Researcher: The target is the pyocin immunity protein from Pseudomonas: MTVSIIDYINGLGKRWRVLAENGTLTNQRPVGLYAGAQVLCLFPVTGVALEFDLEDEILQRVHVITQASELRGPSYQGALPGDLDGVCNKAEVRAKLGKAVKEVGPVKLSEPVGMVGGWDGFHYAMKDGEVLFLMVRYTLSDSVESITFEKARALQH

The starting nanobody, numbered sequentially along the chain, is: QVQLVESGGGSVQAGGSLRLSCVASGDTEYIYAIGWFRQAPGKEREGVAALFLENGRTYYADSVKGRFTVSLDNAKNTVYLQMNSLKPEDTALYYCAARTDSIFPKNVFDYFEYWGQGTQVTVSA

Modeller: All structures and effects here come from a prediction model and may not reflect real binding.

Researcher: The first design is Asn107Ser/Tyr111Gly, in CDR3. Asn107 grazes target Tyr34, and Tyr111 packs against target Leu71, Leu109 and Val113. Does the pair favour or disfavour binding?

Modeller: It is predicted to do neither, so the start remains the incumbent, our best so far. Ser107 still grazes Tyr34, and Gly111 only brushes Leu109. New contacts, including a hydrogen bond from binder Arg99 to target Tyr34, may offset the lost ring.

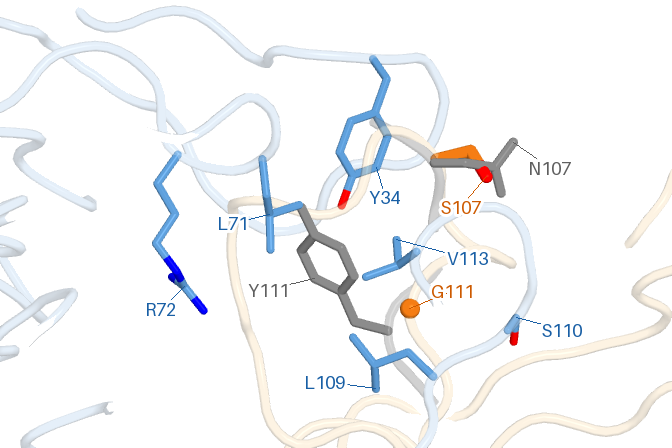
Asn107Ser/Tyr111Gly near target Tyr34, Leu71, Leu109 and Val113, with old side chains gray, new ones orange and target residues blue. Only one of the repeated predictions is pictured each time, with dashes for its possible hydrogen bonds; the text goes by what most predictions agree on, which may be fewer bonds.

Researcher: Glu113, in CDR3, lies against target Val107 and Leu109. Is Glu113Ala likely to strengthen binding?

Modeller: Yes, likely, and it becomes the incumbent. Alanine makes only light contact with target Val107, Lys108 and Leu109. The benefit may come from removing a carboxylate from hydrophobic neighbours, where it sheds water for little return.

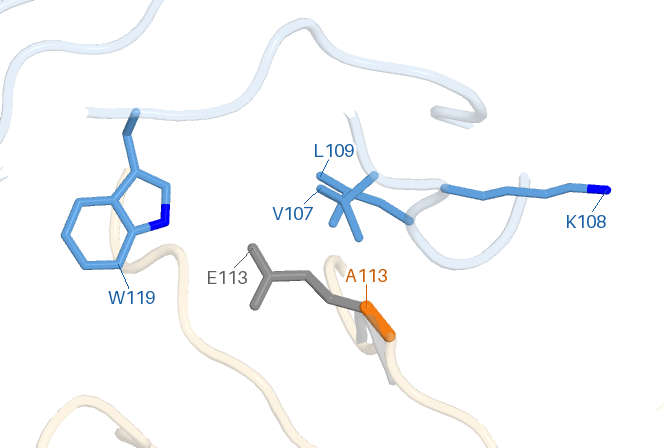
Glu113Ala beside target Val107, Lys108 and Leu109.

Researcher: Evaluate Tyr32Phe/Asn55Leu/Val108Pro, one substitution per CDR. Tyr32 hydrogen-bonds to target Glu150, Asn55 grazes target Asp53, and Val108 skims target Tyr34 and Gly36.

Modeller: It probably underperforms the incumbent by a wide margin. Phe32 loses the hydrogen bond and rests on target Arg61, while Leu55 stays near Asp53. Pro108 packs on Tyr34, but binder Pro105 loses that contact. The missing hydroxyl or a stiffened CDR3 could be responsible; the effects cannot be separated.

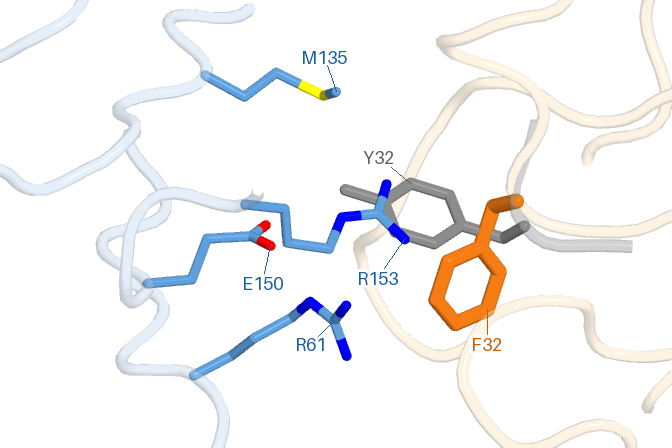
Tyr32Phe near target Arg61, Met135 and Glu150.

Researcher: Phe112, in CDR3, hydrogen-bonds through its backbone to target Ser110. Would Phe112Tyr leave binding unaffected?

Modeller: No, predicted binding drops. The pose shifts, Tyr112 hydrogen-bonds to target Gln38 instead, and binder Asp27 and Tyr30 lose hold of target Lys102. In this setting, the added hydroxyl seems to favour a placement that sacrifices CDR1 contacts.

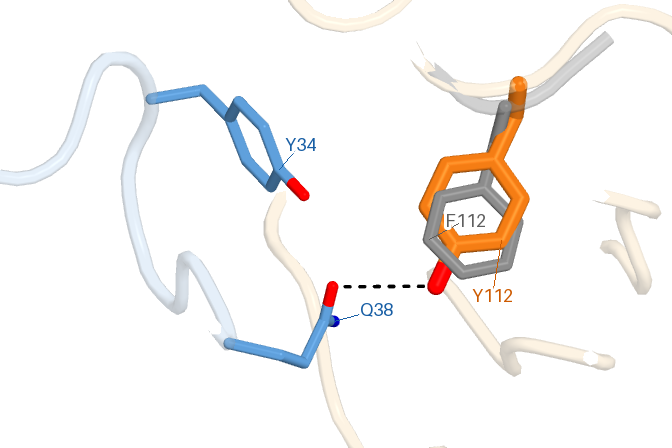
Phe112Tyr near target Tyr34 and Gln38, with the old binder laid onto the new pose.

Researcher: Glu29, in CDR1, has no persistent contact with the target. Is Glu29Asp predicted to strengthen or weaken binding?

Modeller: Neither; predicted binding stays about the same, and the incumbent stands. Asp29 gains a backbone hydrogen bond to target Arg153, but shortening a peripheral side chain while keeping its charge apparently matters little.

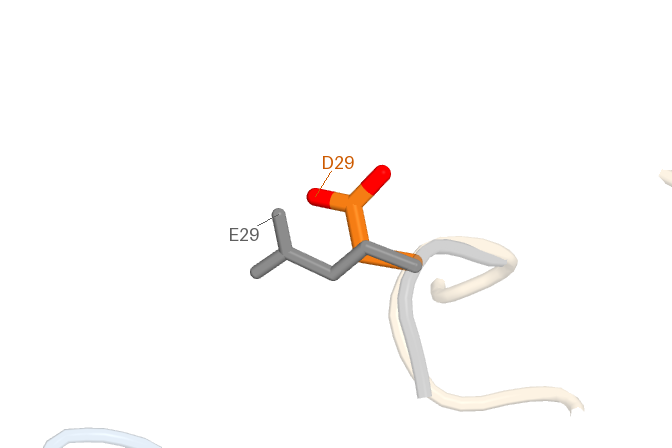
Glu29Asp, with no target residue close enough to be drawn.

Researcher: Arg57, in CDR2, forms salt bridges with target Asp53 and Glu55. Comment on Arg57Leu.

Modeller: It disfavours binding in the prediction. Leucine packs against target Gln38 and Leu54, but both salt bridges disappear. This acidic stretch appears to value a positive partner above extra hydrophobic contact.

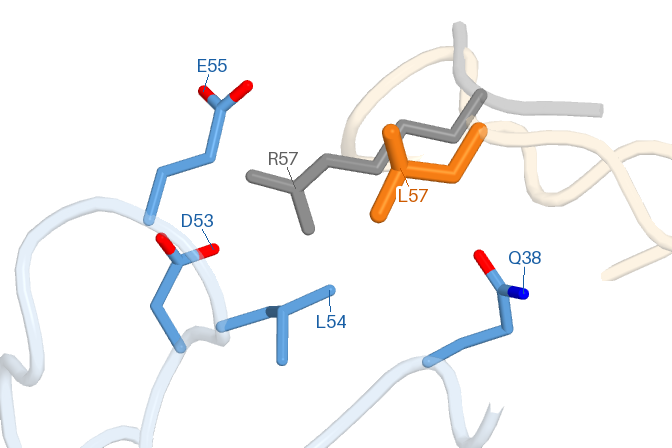
Arg57Leu among target Gln38, Asp53, Leu54 and Glu55.

Researcher: Is Asn55Asp/Ser102Leu likely to strengthen binding? Asn55 grazes target Asp53, while Ser102, in CDR3, touches target Arg61 and hydrogen-bonds to target Arg137.

Modeller: No, it probably weakens it greatly. The model cannot place this binder reliably, so there are no new contacts to interpret. An acid beside Asp53 and a bulky nonpolar group among arginines are both plausible liabilities.

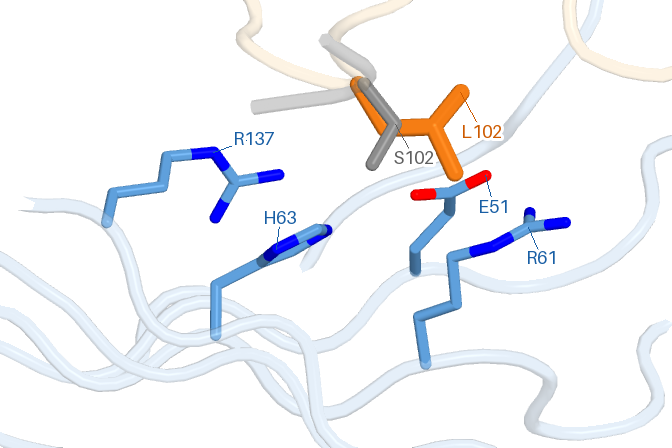
Ser102Leu near target Glu51, Arg61, His63 and Arg137.

Researcher: How does Thr100Phe/Phe104Ile, in CDR3, compare with the incumbent? Thr100 only skims target Trp119 and Met135. Phe104 sits against target Phe43, Ala49 and His63.

Modeller: It probably outperforms it, and both substitutions carry forward. Phe100 packs on target Lys102, Val104 and Trp119, with a backbone hydrogen bond to Trp119. Ile104 settles against target Cys41 and His63. A ring covering a largely nonpolar surface that threonine hardly reached is an attractive explanation, though neither substitution is tested alone.

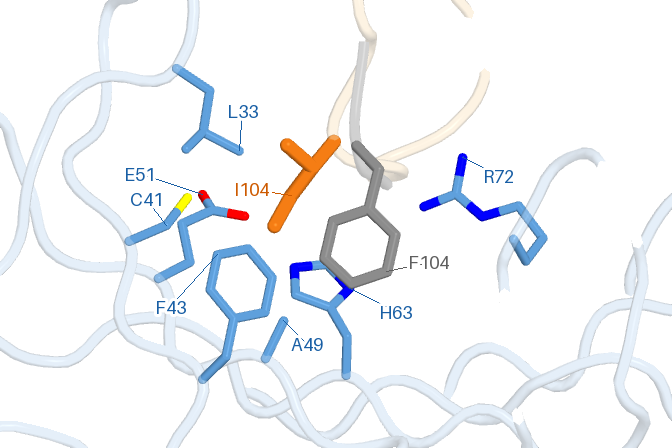
Phe104Ile near target Cys41, Phe43, Ala49 and His63.

Researcher: Would Tyr59Phe/Ile104Val/Phe112Ile leave binding unaffected? Tyr59, in CDR2, rests on target Gly36, Ile104 on target Cys41 and His63, and Phe112 now just brushes target Leu109 and Ser110.

Modeller: No, predicted binding falls sharply. Phe59 keeps its contact and Ile112 makes backbone hydrogen bonds to Ser110, but Val104 has no lasting contact. Binder Phe100 also loses its hydrogen bond to target Trp119. Valine may be too short for this site, although the other substitutions could contribute.

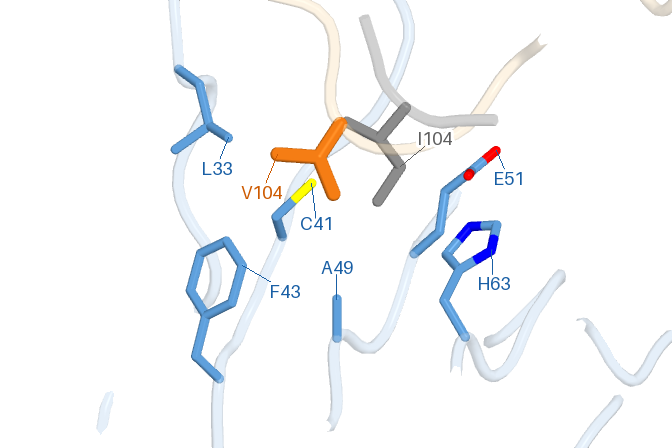
Ile104Val near target Cys41, Phe43 and His63.

Researcher: Val108 packs on target Tyr34, and Tyr111 on target Leu109 and Val113. Is Val108Glu/Tyr111Leu predicted to strengthen or weaken binding?

Modeller: It is predicted to weaken it markedly. The pose shifts: Glu108 stays on Tyr34, but Leu111 leaves its patch and only grazes target Tyr34 and Val39. Binder Tyr30 also loses target Trp119. A new charge against an aromatic ring and the loss of tyrosine's broad face could each unsettle the loop.

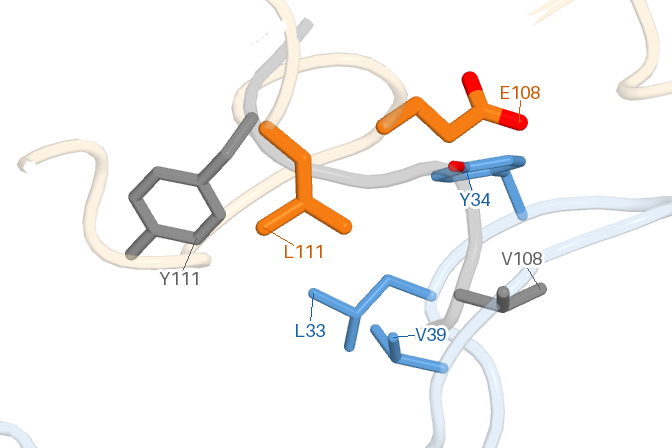
Val108Glu/Tyr111Leu near target Leu33, Tyr34 and Val39, with the old binder laid onto the new pose.

Researcher: Comment on Ile103Leu/Tyr111Gly/Phe112Tyr, all in CDR3. Ile103 packs on target Arg72, Tyr111 on target Leu109 and Val113, and Phe112 brushes target Leu109 and Ser110.

Modeller: The combination disfavours predicted binding. Leu103 moves to target His63, and both Gly111 and Tyr112 form backbone hydrogen bonds with Ser110. These may not repay the lost tyrosine packing and the loosening of binder Phe100, which gives up target Val104 and its hydrogen bond to target Trp119.

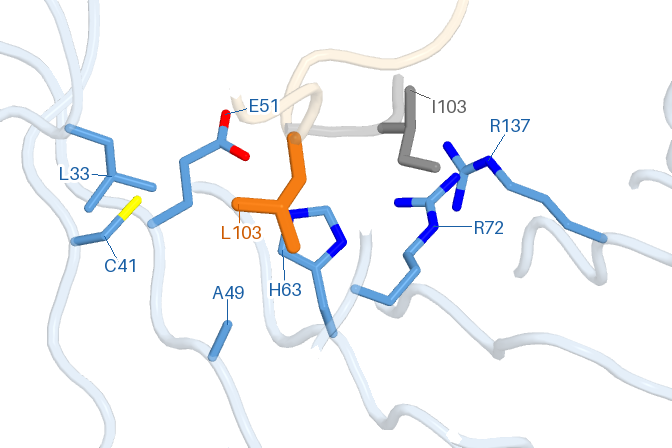
Ile103Leu near target His63, Arg72 and Arg137.

Researcher: Is Tyr111Gly alone, removing the ring from target Leu109 and Val113, likely to strengthen binding?

Modeller: No, it probably weakens it greatly. Glycine merely brushes target Leu109 and Ser110, binder Phe100 loses target Val104, and binder Val108 loses target Tyr34. The same substitution was tolerated in the first design and less costly in the previous one, so its price seems to depend on whether the rest of the loop compensates.

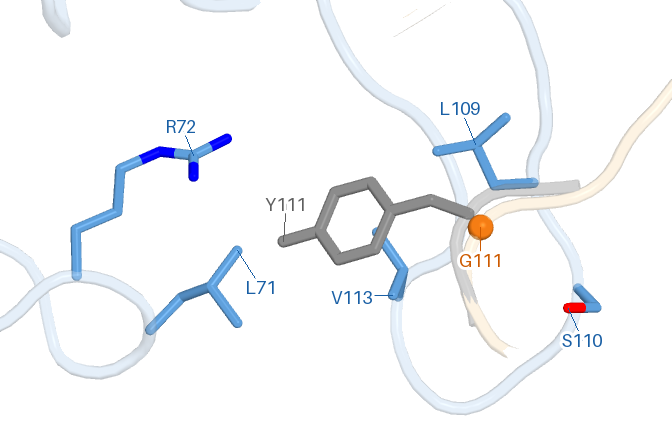
Tyr111Gly near target Leu109, Ser110 and Val113.

Researcher: Evaluate Ile103Leu alone, again replacing the residue that packs on target Arg72.

Modeller: It probably underperforms the incumbent. Leucine touches target His63, Arg72 and Arg137, so the contacts do not explain the drop. Isoleucine's branching near the backbone may suit the loop's shape better.

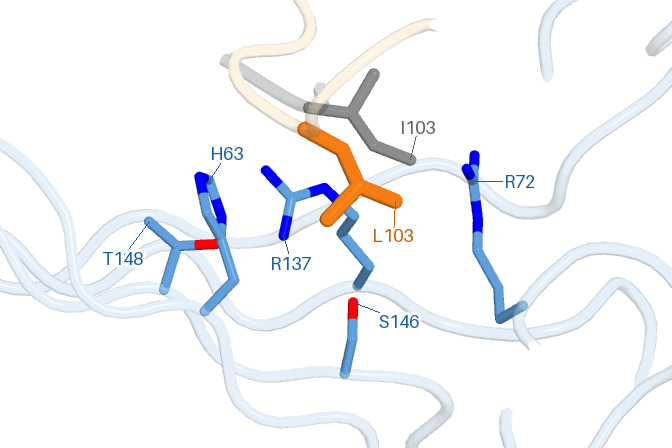
Ile103Leu among target His63, Arg72 and Arg137.

Researcher: Would Tyr59Phe/Asp101Phe/Asp110Met leave binding unaffected? Tyr59 rests on target Gly36. In CDR3, Asp101 forms a salt bridge with target Arg137, and Asp110 has no stable contact.

Modeller: No, binding is expected to drop. Phe59 stays on Gly36, Phe101 packs on target Trp119, Met135 and Arg137, and Met110 reaches target Pro112. However, the salt bridge goes, and binder Tyr30, Tyr32 and Phe100 each lose packing. The new ring may displace its neighbours while leaving Arg137 without its partner.

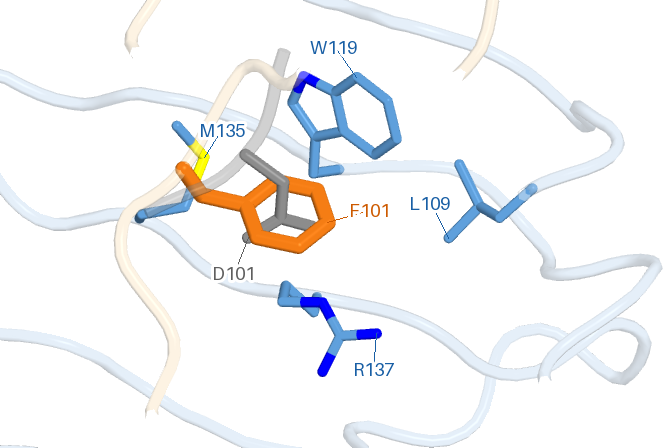
Asp101Phe beside target Trp119, Met135 and Arg137.

Researcher: Is Asn55Asp/Tyr59His/Phe100Pro predicted to strengthen or weaken binding? Asn55 grazes target Gln38 and Asp53, Tyr59 rests on target Gly36, and Phe100 covers target Lys102, Val104 and Trp119.

Modeller: It is predicted to weaken it severely. Asp55 puts a negative charge close to Asp53, and His59 only skims the loop around Gly36. Pro100 keeps the backbone hydrogen bond to Trp119 but swaps the ring's packing for contact with target Leu109. Charge repulsion and lost packing could both contribute.

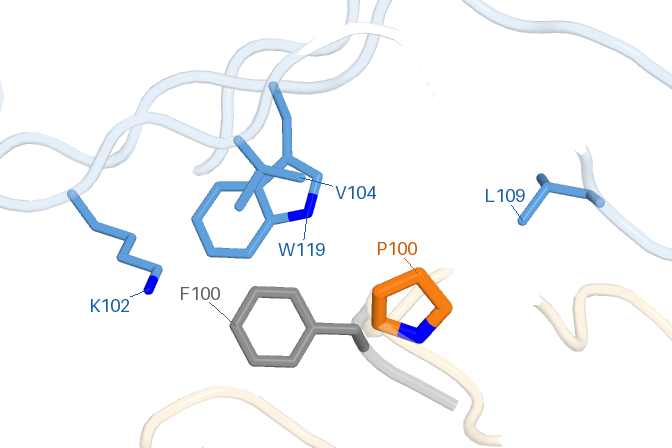
Phe100Pro near target Lys102, Val104, Leu109 and Trp119.

Researcher: Pro105, in CDR3, packs on target Tyr34. Does Pro105Ala favour or disfavour binding?

Modeller: It strongly disfavours predicted binding. Alanine hardly reaches target Leu33 and Tyr34, and further away, binder Phe100 loses target Val104 and its hydrogen bond to target Trp119. Proline probably braces the loop as well as supplying a contact.

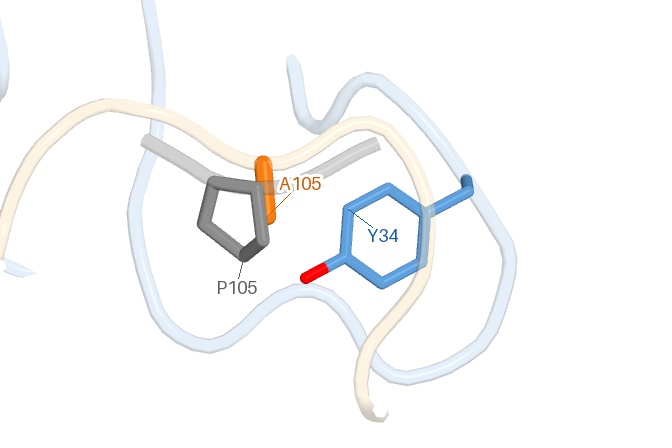
Pro105Ala beside target Tyr34.

Researcher: Is Ile104Phe/Tyr111Gly/Phe112Tyr likely to strengthen binding? Ile104 packs on target Cys41 and His63, Tyr111 on target Leu109 and Val113, and Phe112 brushes target Leu109 and Ser110.

Modeller: Yes, likely, and it becomes the incumbent. The restored Phe104 takes a different site, on target Leu71 and Arg72, while Gly111 and Tyr112 hydrogen-bond through their backbones to Ser110. Binder Arg99 gains a hydrogen bond to target Tyr34, and binder Asp101 a salt bridge to Arg72. Tyr111Gly and Phe112Tyr each fared worse alone, so the gain appears cooperative: glycine may free room for the loop to repack around Phe104.

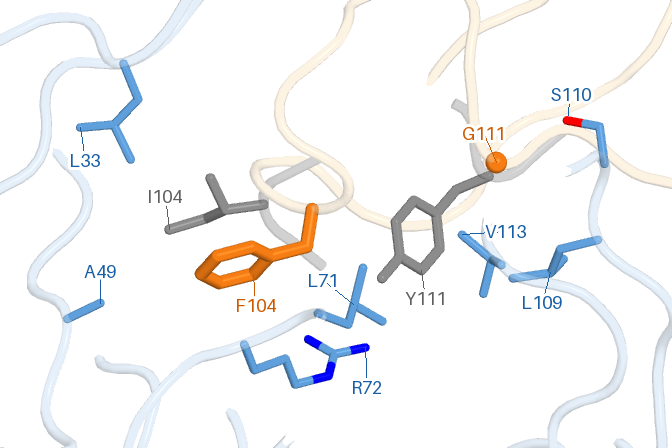
Ile104Phe and Tyr111Gly near target Leu71, Arg72, Leu109, Ser110 and Val113.

Researcher: Which design is best overall?

Modeller: This last one, predicted to be far better than the start, with a confidently modelled interface. It carries Thr100Phe/Tyr111Gly/Phe112Tyr/Glu113Ala: QVQLVESGGGSVQAGGSLRLSCVASGDTEYIYAIGWFRQAPGKEREGVAALFLENGRTYYADSVKGRFTVSLDNAKNTVYLQMNSLKPEDTALYYCAARFDSIFPKNVFDGYAYWGQGTQVTVSA

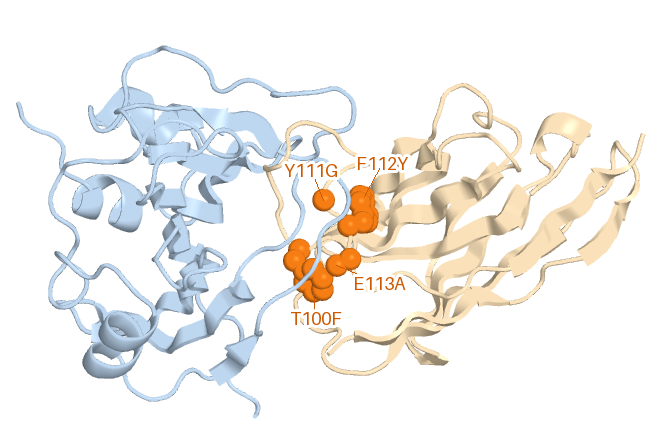
The final complex, with the target pale blue, the binder pale orange and side chains that differ from the start as orange spheres.

Researcher: What does this target want from a binder?

Modeller: The predictions favour a CDR3 that covers nonpolar patches, flanked by matched charges. In the best design, binder Phe100 lies on target Trp119, Ile103 on target Cys41 and His63, Phe104 on target Leu71 and Arg72, Pro105 on target Leu71 and Val113, and Val108 on target Tyr34. Shape appears to matter, with isoleucine preferred to leucine at 103 and proline to alanine at 105. Position 113 prefers a small neutral residue to glutamate.

The favoured designs also keep binder Arg57 against target Asp53 and Glu55, binder Asp101 against target Arg137, and binder Asp27 and Tyr30 against target Lys102. Binder position 111 seems to need either tyrosine's packing or, together with Phe104 and Tyr112, a glycine whose backbone meets target Ser110.

The predictions discourage trading salt bridges for hydrophobic contact, or making the substitutions at 111 and 112 singly. More tentatively, since these appear only in combinations, they discourage an acid at binder position 55 or 108, a bulky residue at 102 and a short one at 104.